Designing a small binder for a bacterial DNA repair methyltransferase

A surface rich in glycine offers few side chains to grip, and a surface rich in arginine is costly to pull away from water. This site on a bacterial methylated-DNA--[protein]-cysteine S-methyltransferase posed both problems, with a tryptophan, a leucine and other nonpolar residues lying among its glycines and charges.

The target sequence was: MFESACTFDTAIGPCGLAWSEAGLTGVQLPEASPAQTAARITRHGASLAEESDAPPEVASVIAALRAFLSGAPTSFDSVRLDMQRHSDFEQAAYRALRKVGWGQTVTYGALAETIGKPGAAQAIGLAMGRNSWPVIVPCHRVLGANGWLGGFSAPGGIVTKKALLEREGVYPDGGQMALFE

The starting binder, of 66 residues, was: VDYDFNYETDEGYSIETVERIIDEIFQRLYEVRHDAPEDDETDEAIERLENYLMQAFELRERLLAR

Computed backbone of the complex, before any changes:
């Protein structure tokens, strides 16, 4: 499989995307520098390219990610993902999760139930940790029961998860009522 | 560094502590997957961390049911 990658600036820092002929193979949320972001998005051998050399389909995703990270409601429903490195269980979880829209959330248990695996909240947790496309496969929208943030396998951890949710108007530690106390 | 917790027995764990452990395991998985060499030792470390993650999720469920 031939993969390419690039980095690009966003409102929250330098992000990366990787892609193959079949679709996106990874999203990298910002590291401390463009060089660190590049190192992580190319870790599986993707060839680093300039953003200006990205195919039109990829350039459209970059524009969408910039809009999303600047706080604009943005859909990624039409983005092609190359899921060949993921198990059937993971692919099912990611496809179901992609239907959870901007400003909405789902619990680990409810997502497990949606894919026909009631009681498999723990397995959903593992699948979220393995997500290659944070934001596009919106694992930041998966919460635990009773308002628990859960985990987030990306730079900054649950701090970044909370920030992404707040950009969407979701406040996990009390909802909108907590803002008005 | 090994996660040698007694969370299988519930002893000494609050829900808040388990939630912090889960966050830490997600962070360690991220770091190992992105920074460590792709080899058998790394695969074993990932498997161990994932087992801890599943156990921590299960422990949180048990604590909530009390």
């Amino acid at each position: 499989m031939f993969e390419s990658a690039c980095t690009f600036d966003t409102a929250i820092g330098p992000c990366g995307l990787a892609w193959s002929e079949a679709g996106l193979t990874g999203v990298q949320l910002p590291e401390a520098s463009p060089a660190q972001t590049a190192a992580r998005i190319t870790r599986h051998g993707a060839s680093l390219a300039e953003e200006s050399d990205a195919p039109p389909e990829v350039a459209s995703v970059i524009a969408a990610l910039r809009a999303f990270l600047s706080g604009a409601p943005t859909s990624f429903d039409s983005v092609r993902l190359d899921m060949q490195r993921h198990s059937d269980f993971e692919q099912a979880a990611y496809r179901a999760l992609r239907k959870v829209g901007w400003g909405q959330t789902v619990t680990y248990g409810a997502l497990a139930e949606t894919i026909g695996k009631p009681g498999a909240a723990q397995a959903i947790g593992l699948a979220m940790g393995r997500n290659s496309w944070p934001v596009i496969v919106p694992c930041h929208r998966v919460l635990g029961a009773n308002g628990w943030l859960g985990g987030f396998s990306a730079p900054g951890g649950i701090v970044t998860k909370k920030a992404l949710l707040e950009r969407e108007g979701v406040y996990p530690d009390g909802g909108q009522m907590a803002l008005f106390e | 560094v090994d996660y040698d917790f007694n969370y299988e027995t519930d002893e000494g764990y609050s829900i808040e502590t388990v939630e912090r452990i889960i966050d830490e395991i997600f962070q360690r998985l991220y770091e190992v997957r992105h920074d460590a060499p792709e080899d058998d030792e790394t695969d074993e470390a990932i498997e161990r961390l994932e087992n801890y993650l599943m156990q921590a999720f299960e422990l949180r469920e048990r604590l909530l049911a009390r």

None of these binders was made or tested, and all structures and binding outcomes were computed. The starting design met the target with two helices and a loop. Each trial placed mutations on the best design so far, called the template.

Trial 1 put valine in place of both Ile22, in the binder's first helix, and Met54, in its second. Ile22 had rested on target Trp148, and Met54 on target Gln122 and Leu126. This binder was predicted to bind more strongly than the starting design and became the template. Both valines kept the old partners, and Val22 also reached target Gly150. The shorter side chains may have let the helices settle more snugly, though neither mutation could be credited alone.

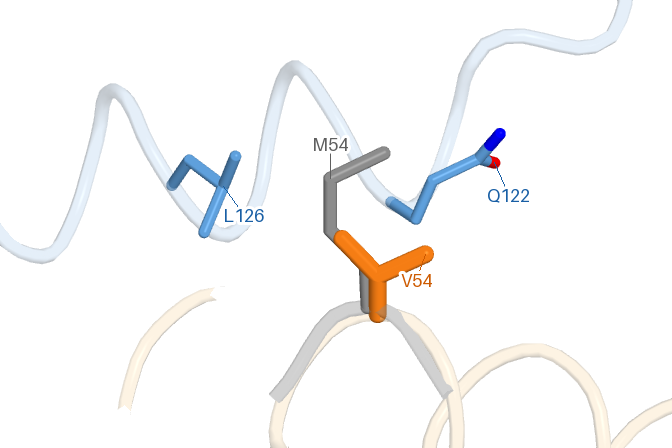
Valine (orange) in place of binder Met54 (gray), with target Gln122 and Leu126 in blue. Dashes in these pictures mark polar contacts in a single prediction; only those that persist from model to model count as bonds in the text.

Trial 2 put alanine in place of Glu58, a second-helix residue that grazed target Gln122. The computed result for binding was parity with the template, which was kept. Alanine was equally peripheral, suggesting that the position contributed little.

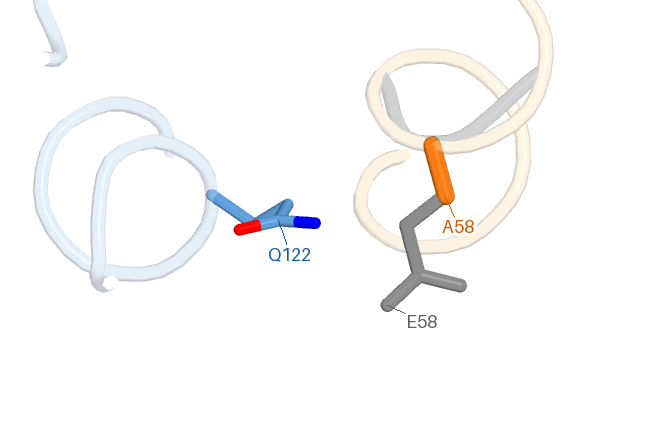
Alanine in place of binder Glu58, with target Gln122.

Trial 3 put alanine in place of Asp23, in the first helix against target Ile158. Relative to the template, this left the predicted association about the same, and it was not adopted. Alanine still met Ile158, while binder Phe26 gained target Met128 and binder Gln27 lost target Gly157. The carboxylate appeared dispensable.

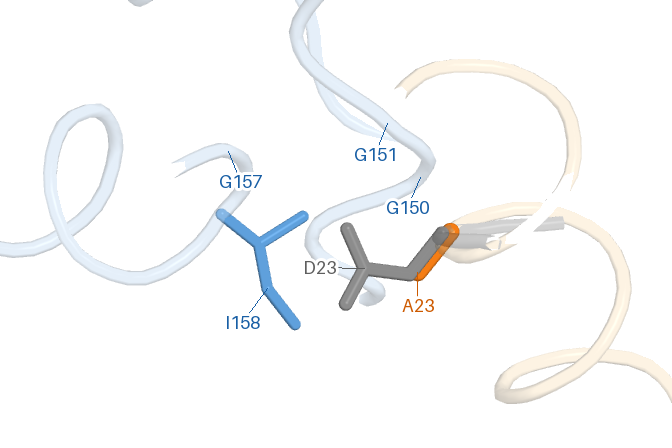
Alanine in place of binder Asp23, with target Gly150, Gly151, Gly157 and Ile158.

Trial 4 put methionine in place of Phe57, whose ring extended from the second helix to target Tyr108, Ala121, Gln122, Gly125 and Trp148. This binder was expected to bind about as strongly as the template, so phenylalanine stayed. Methionine held Tyr108, Gln122 and Gly125, and binder Glu58 settled against Gln122 as well. A long, flexible nonpolar chain probably filled enough of the space to stand in for the ring.

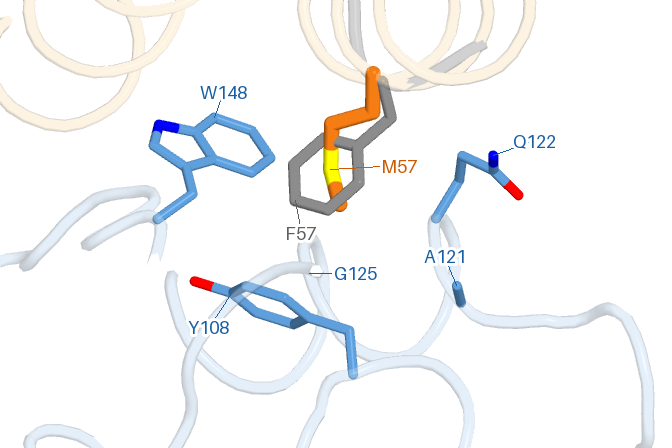
Methionine in place of binder Phe57, with target Tyr108, Ala121, Gln122, Gly125 and Trp148.

Trial 5 put valine in place of Glu38 and isoleucine in place of Glu50. Glu38, in the loop, had hydrogen bonded to target His44. Glu50, in the second helix, had lain on target Leu126 and formed a salt bridge with target Arg130. The result was a large loss of predicted binding, and the pair was dropped. Val38 had no lasting partner, Ile50 kept only Leu126, and binder Leu53 and Val54 both came away from that leucine, although binder Phe26 gained packing against target Ser153. Looser second-helix packing, together with the lost polar contacts, may have explained the cost.

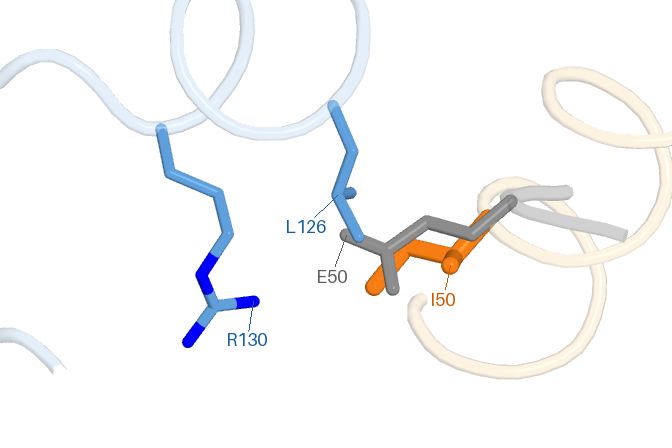
Isoleucine in place of binder Glu50, with target Leu126 and Arg130.

Trial 6 put leucine in place of Glu19 and methionine in place of Asp23, first-helix residues that had touched target Trp148 and Ile158 respectively. Relative to the template, the mutations greatly weakened the modelled association and were discarded. Both old contacts survived, and Leu19 added target Gly150 and Gln176. Binder Gln27 lost target Gly157, but that had been harmless in trial 3, so the contacts did not explain the result.

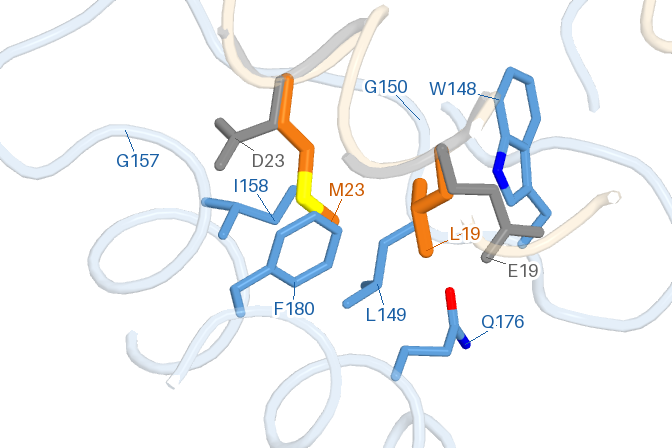
Leucine in place of binder Glu19 and methionine in place of Asp23, with target residues including Trp148, Gly150, Ile158 and Gln176.

Trial 7 put isoleucine in place of Val32, a first-helix residue with no persistent target contact. This binder was predicted to bind about as well as the template, which remained. Isoleucine found no partner either, so its extra carbon presumably went unused.

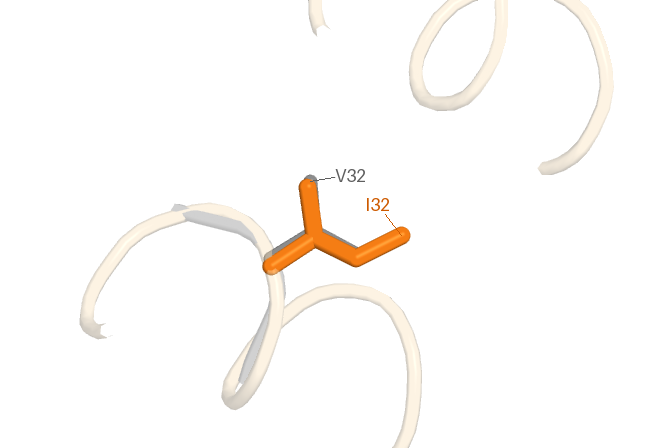
Isoleucine in place of binder Val32, with no target residue near enough to draw.

Trial 8 put glutamine in place of Arg33 and histidine in place of Phe57. Arg33, in the first helix, had made a backbone hydrogen bond with target Arg43, bonded to the backbone of target Gly129, and lain against target Arg130 despite their like charges. Phe57 had filled the patch around target Tyr108, Gly125 and Trp148. Computed binding showed a large loss, and the template stood. Gln33 only brushed the target, His57 retained just Gln122 and Trp148, and binder Phe26 lost Gly125. The missing hydrogen bonds, the smaller and more polar ring, or both could have been responsible.

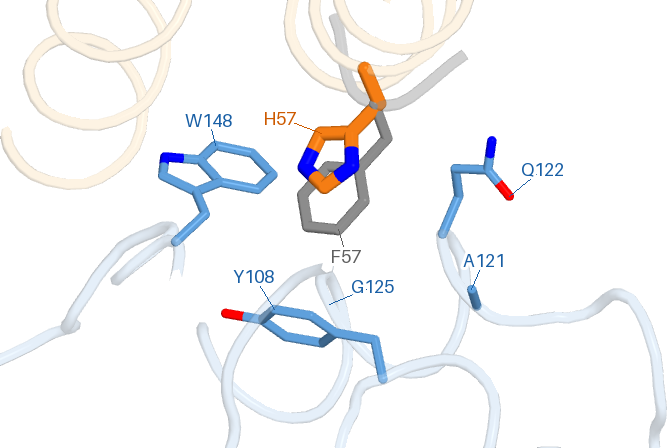
Histidine in place of binder Phe57, with target Tyr108, Ala121, Gln122, Gly125 and Trp148.

Trial 9 put asparagine in place of Glu50, the partner of target Leu126 and Arg130. The mutation did not appreciably alter the predicted association and was not kept. Asparagine stayed on Leu126 without the salt bridge, so losing that bridge alone was unlikely to account for trial 5.

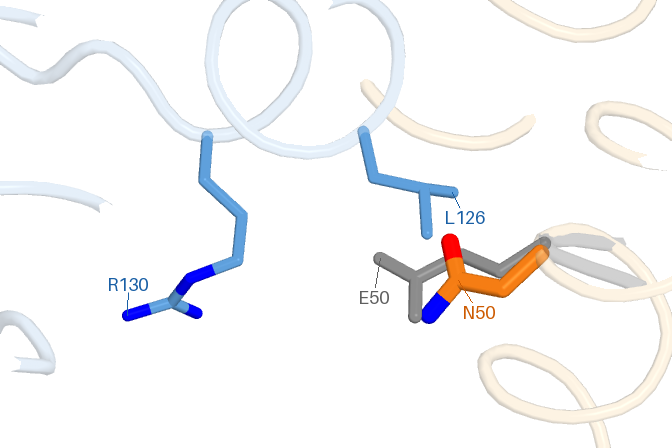
Asparagine in place of binder Glu50, with target Leu126 and Arg130.

Trial 10 put leucine in place of Asp23, beside target Ile158, and methionine in place of Phe26. From the first helix, Phe26 had covered target Gly125, Gly129, Gly151 and Phe152 and made a backbone hydrogen bond with target Ser153. This binder was expected to bind far more weakly than the template and was set aside. Leu23 kept Ile158, Met26 kept only Gly151, and binder Gln27 lost target Gly157. Glycines expose flat backbone that suits an aromatic face, making the lost ring a plausible cause, although leucine may have contributed.

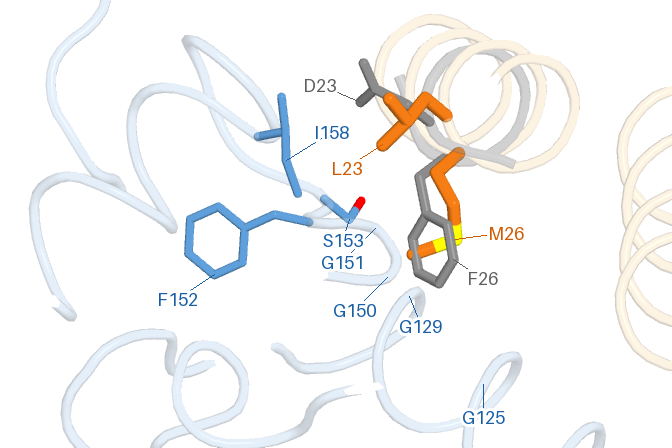
Methionine in place of binder Phe26 and leucine in place of Asp23, with target residues including Gly125, Gly129, Gly151, Phe152 and Ile158.

Trial 11 put arginine in place of Glu38, the loop residue bonded to target His44. Modelled binding came out level with the template, and glutamate was retained. Arginine merely skimmed His44. Since even a charge reversal was tolerated, that hydrogen bond probably counted for little alone.

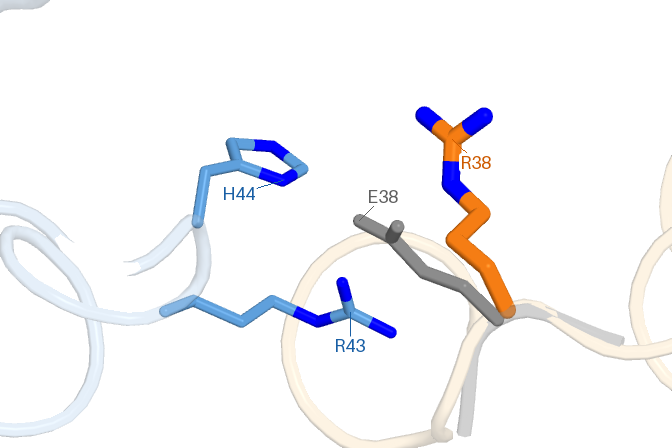
Arginine in place of binder Glu38, with target Arg43 and His44.

Trial 12 put tryptophan in place of Tyr30. This first-helix tyrosine had hydrogen bonded to target Gln28, Glu31 and Arg40 while nestling against target Arg40, Ser153, Ala154 and Pro155. Relative to the template, the mutation weakened the predicted association and was rejected. Tryptophan kept Ser153, Ala154 and Pro155 but lost the rest. The likely reason was the missing hydroxyl, which can both donate and accept hydrogen bonds.

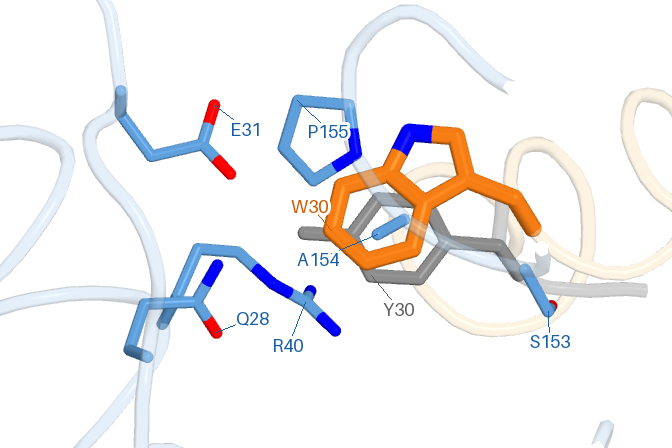
Tryptophan in place of binder Tyr30, with target Gln28, Glu31, Arg40, Ser153, Ala154 and Pro155.

Trial 13 put leucine in place of Phe26, the ring lying over the target's glycines. This binder was computed to bind more weakly than the template, so the ring stayed. Like methionine, leucine reached only target Gly151. As a single mutation, it supported the inference that this position needed breadth and flatness as well as hydrophobicity.

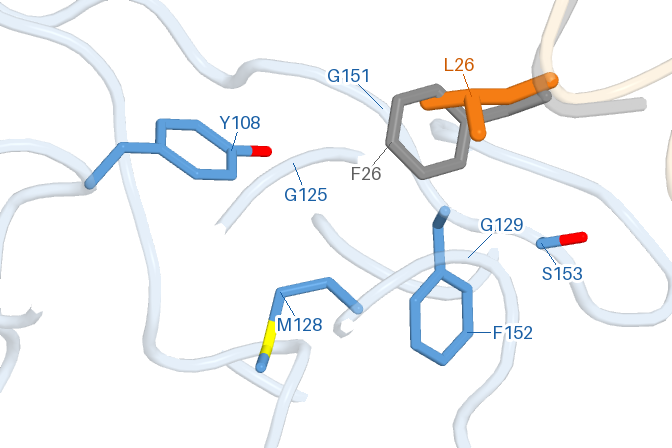
Leucine in place of binder Phe26, with target residues including Gly125, Gly129, Gly151, Phe152 and Ser153.

Trial 14 put serine in place of Phe57, which had spanned target Tyr108, Ala121, Gln122, Gly125 and Trp148. The predicted result was a loss of binding, and the template was unchanged. Serine scarcely reached Gln122, and binder Phe26 again lost Gly125. A small polar residue apparently left the patch unfilled and may have withdrawn support from the other ring.

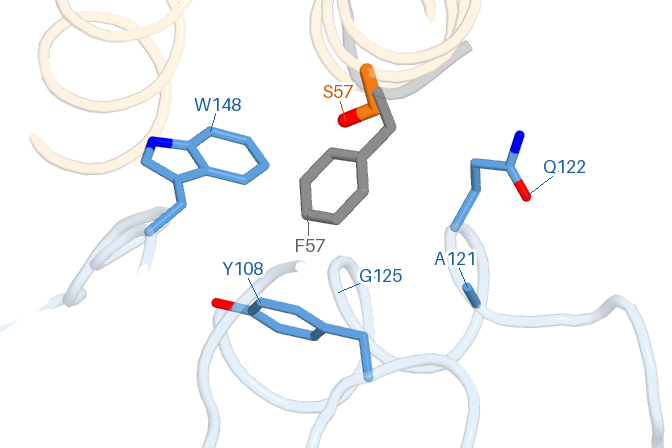
Serine in place of binder Phe57, with target Tyr108, Ala121, Gln122, Gly125 and Trp148.

Trial 15 put serine in place of Tyr13, a binder loop residue without a stable target contact. Relative to the template, this strengthened the predicted association, and the variant became the new template. Serine had no stable partner either, so the contacts left the gain unexplained.

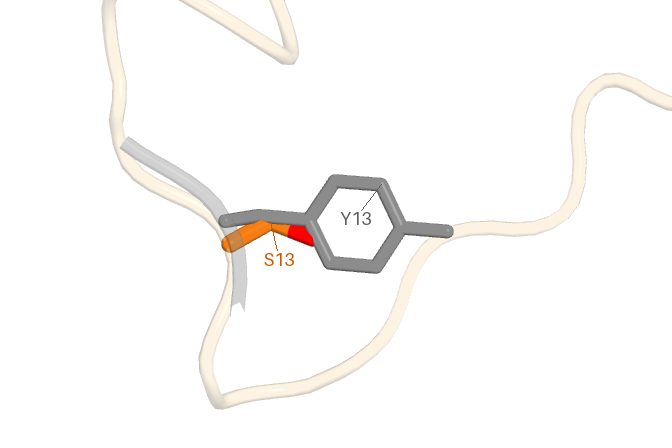
Serine in place of binder Tyr13, with no target residue near enough to draw.

Trial 16 again put alanine in place of Asp23, against target Ile158, now with Ser13 present. This binder was predicted to bind about as strongly as the template, and aspartate stayed. Alanine preserved the contact, again suggesting that the charge was not required.

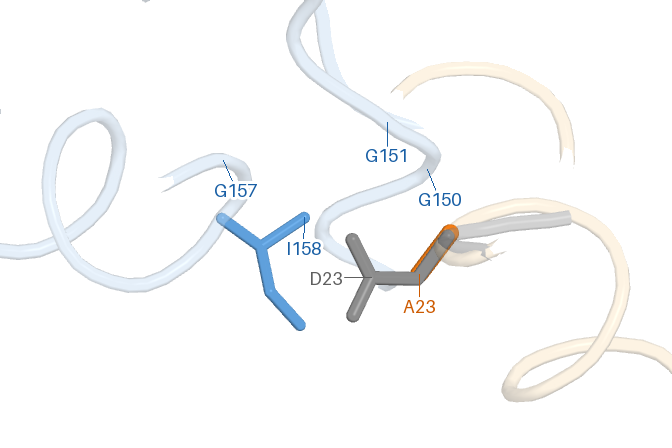
Alanine in place of binder Asp23, with target Gly150, Gly151, Gly157 and Ile158.

The best design overall came from trial 15 and carried Ser13, Val22 and Val54. It was predicted to bind more strongly than the starting design, and its interface was modelled with confidence.

Its sequence was: VDYDFNYETDEGSSIETVERIVDEIFQRLYEVRHDAPEDDETDEAIERLENYLVQAFELRERLLAR

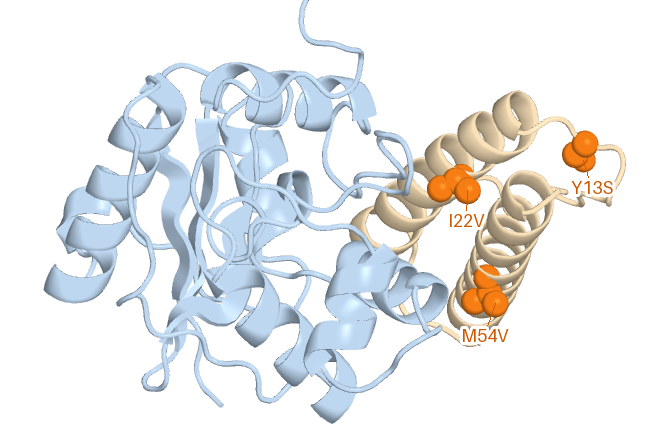
The final complex, with the target in pale blue, the binder in pale orange and the side chains that differ from the start as orange spheres.

For this target, the predictions favored an interface built on three binder positions. Position 26 called for a flat phenylalanine over the target's glycines, and position 30 for a tyrosine bonding to target Gln28, Glu31 and Arg40. Position 57 called for a large nonpolar residue, phenylalanine or methionine, reaching target Tyr108 and Gly125. Around these, the predictions favored valines at binder positions 22 and 54, tried only as a pair, and serine at 13. The binder's acids at 23, 38, 50 and 58 each tolerated a single replacement.

The predictions argued against leucine at binder position 26, tryptophan at 30 and serine at 57. The largest computed losses came from paired mutations whose separate effects remained unresolved: nonpolar residues at 19 and 23 or at 38 and 50, Gln33 with His57, and Leu23 with Met26. Side chains that matched the shape and hydrogen bonding of their patch appeared to matter more than added nonpolar bulk.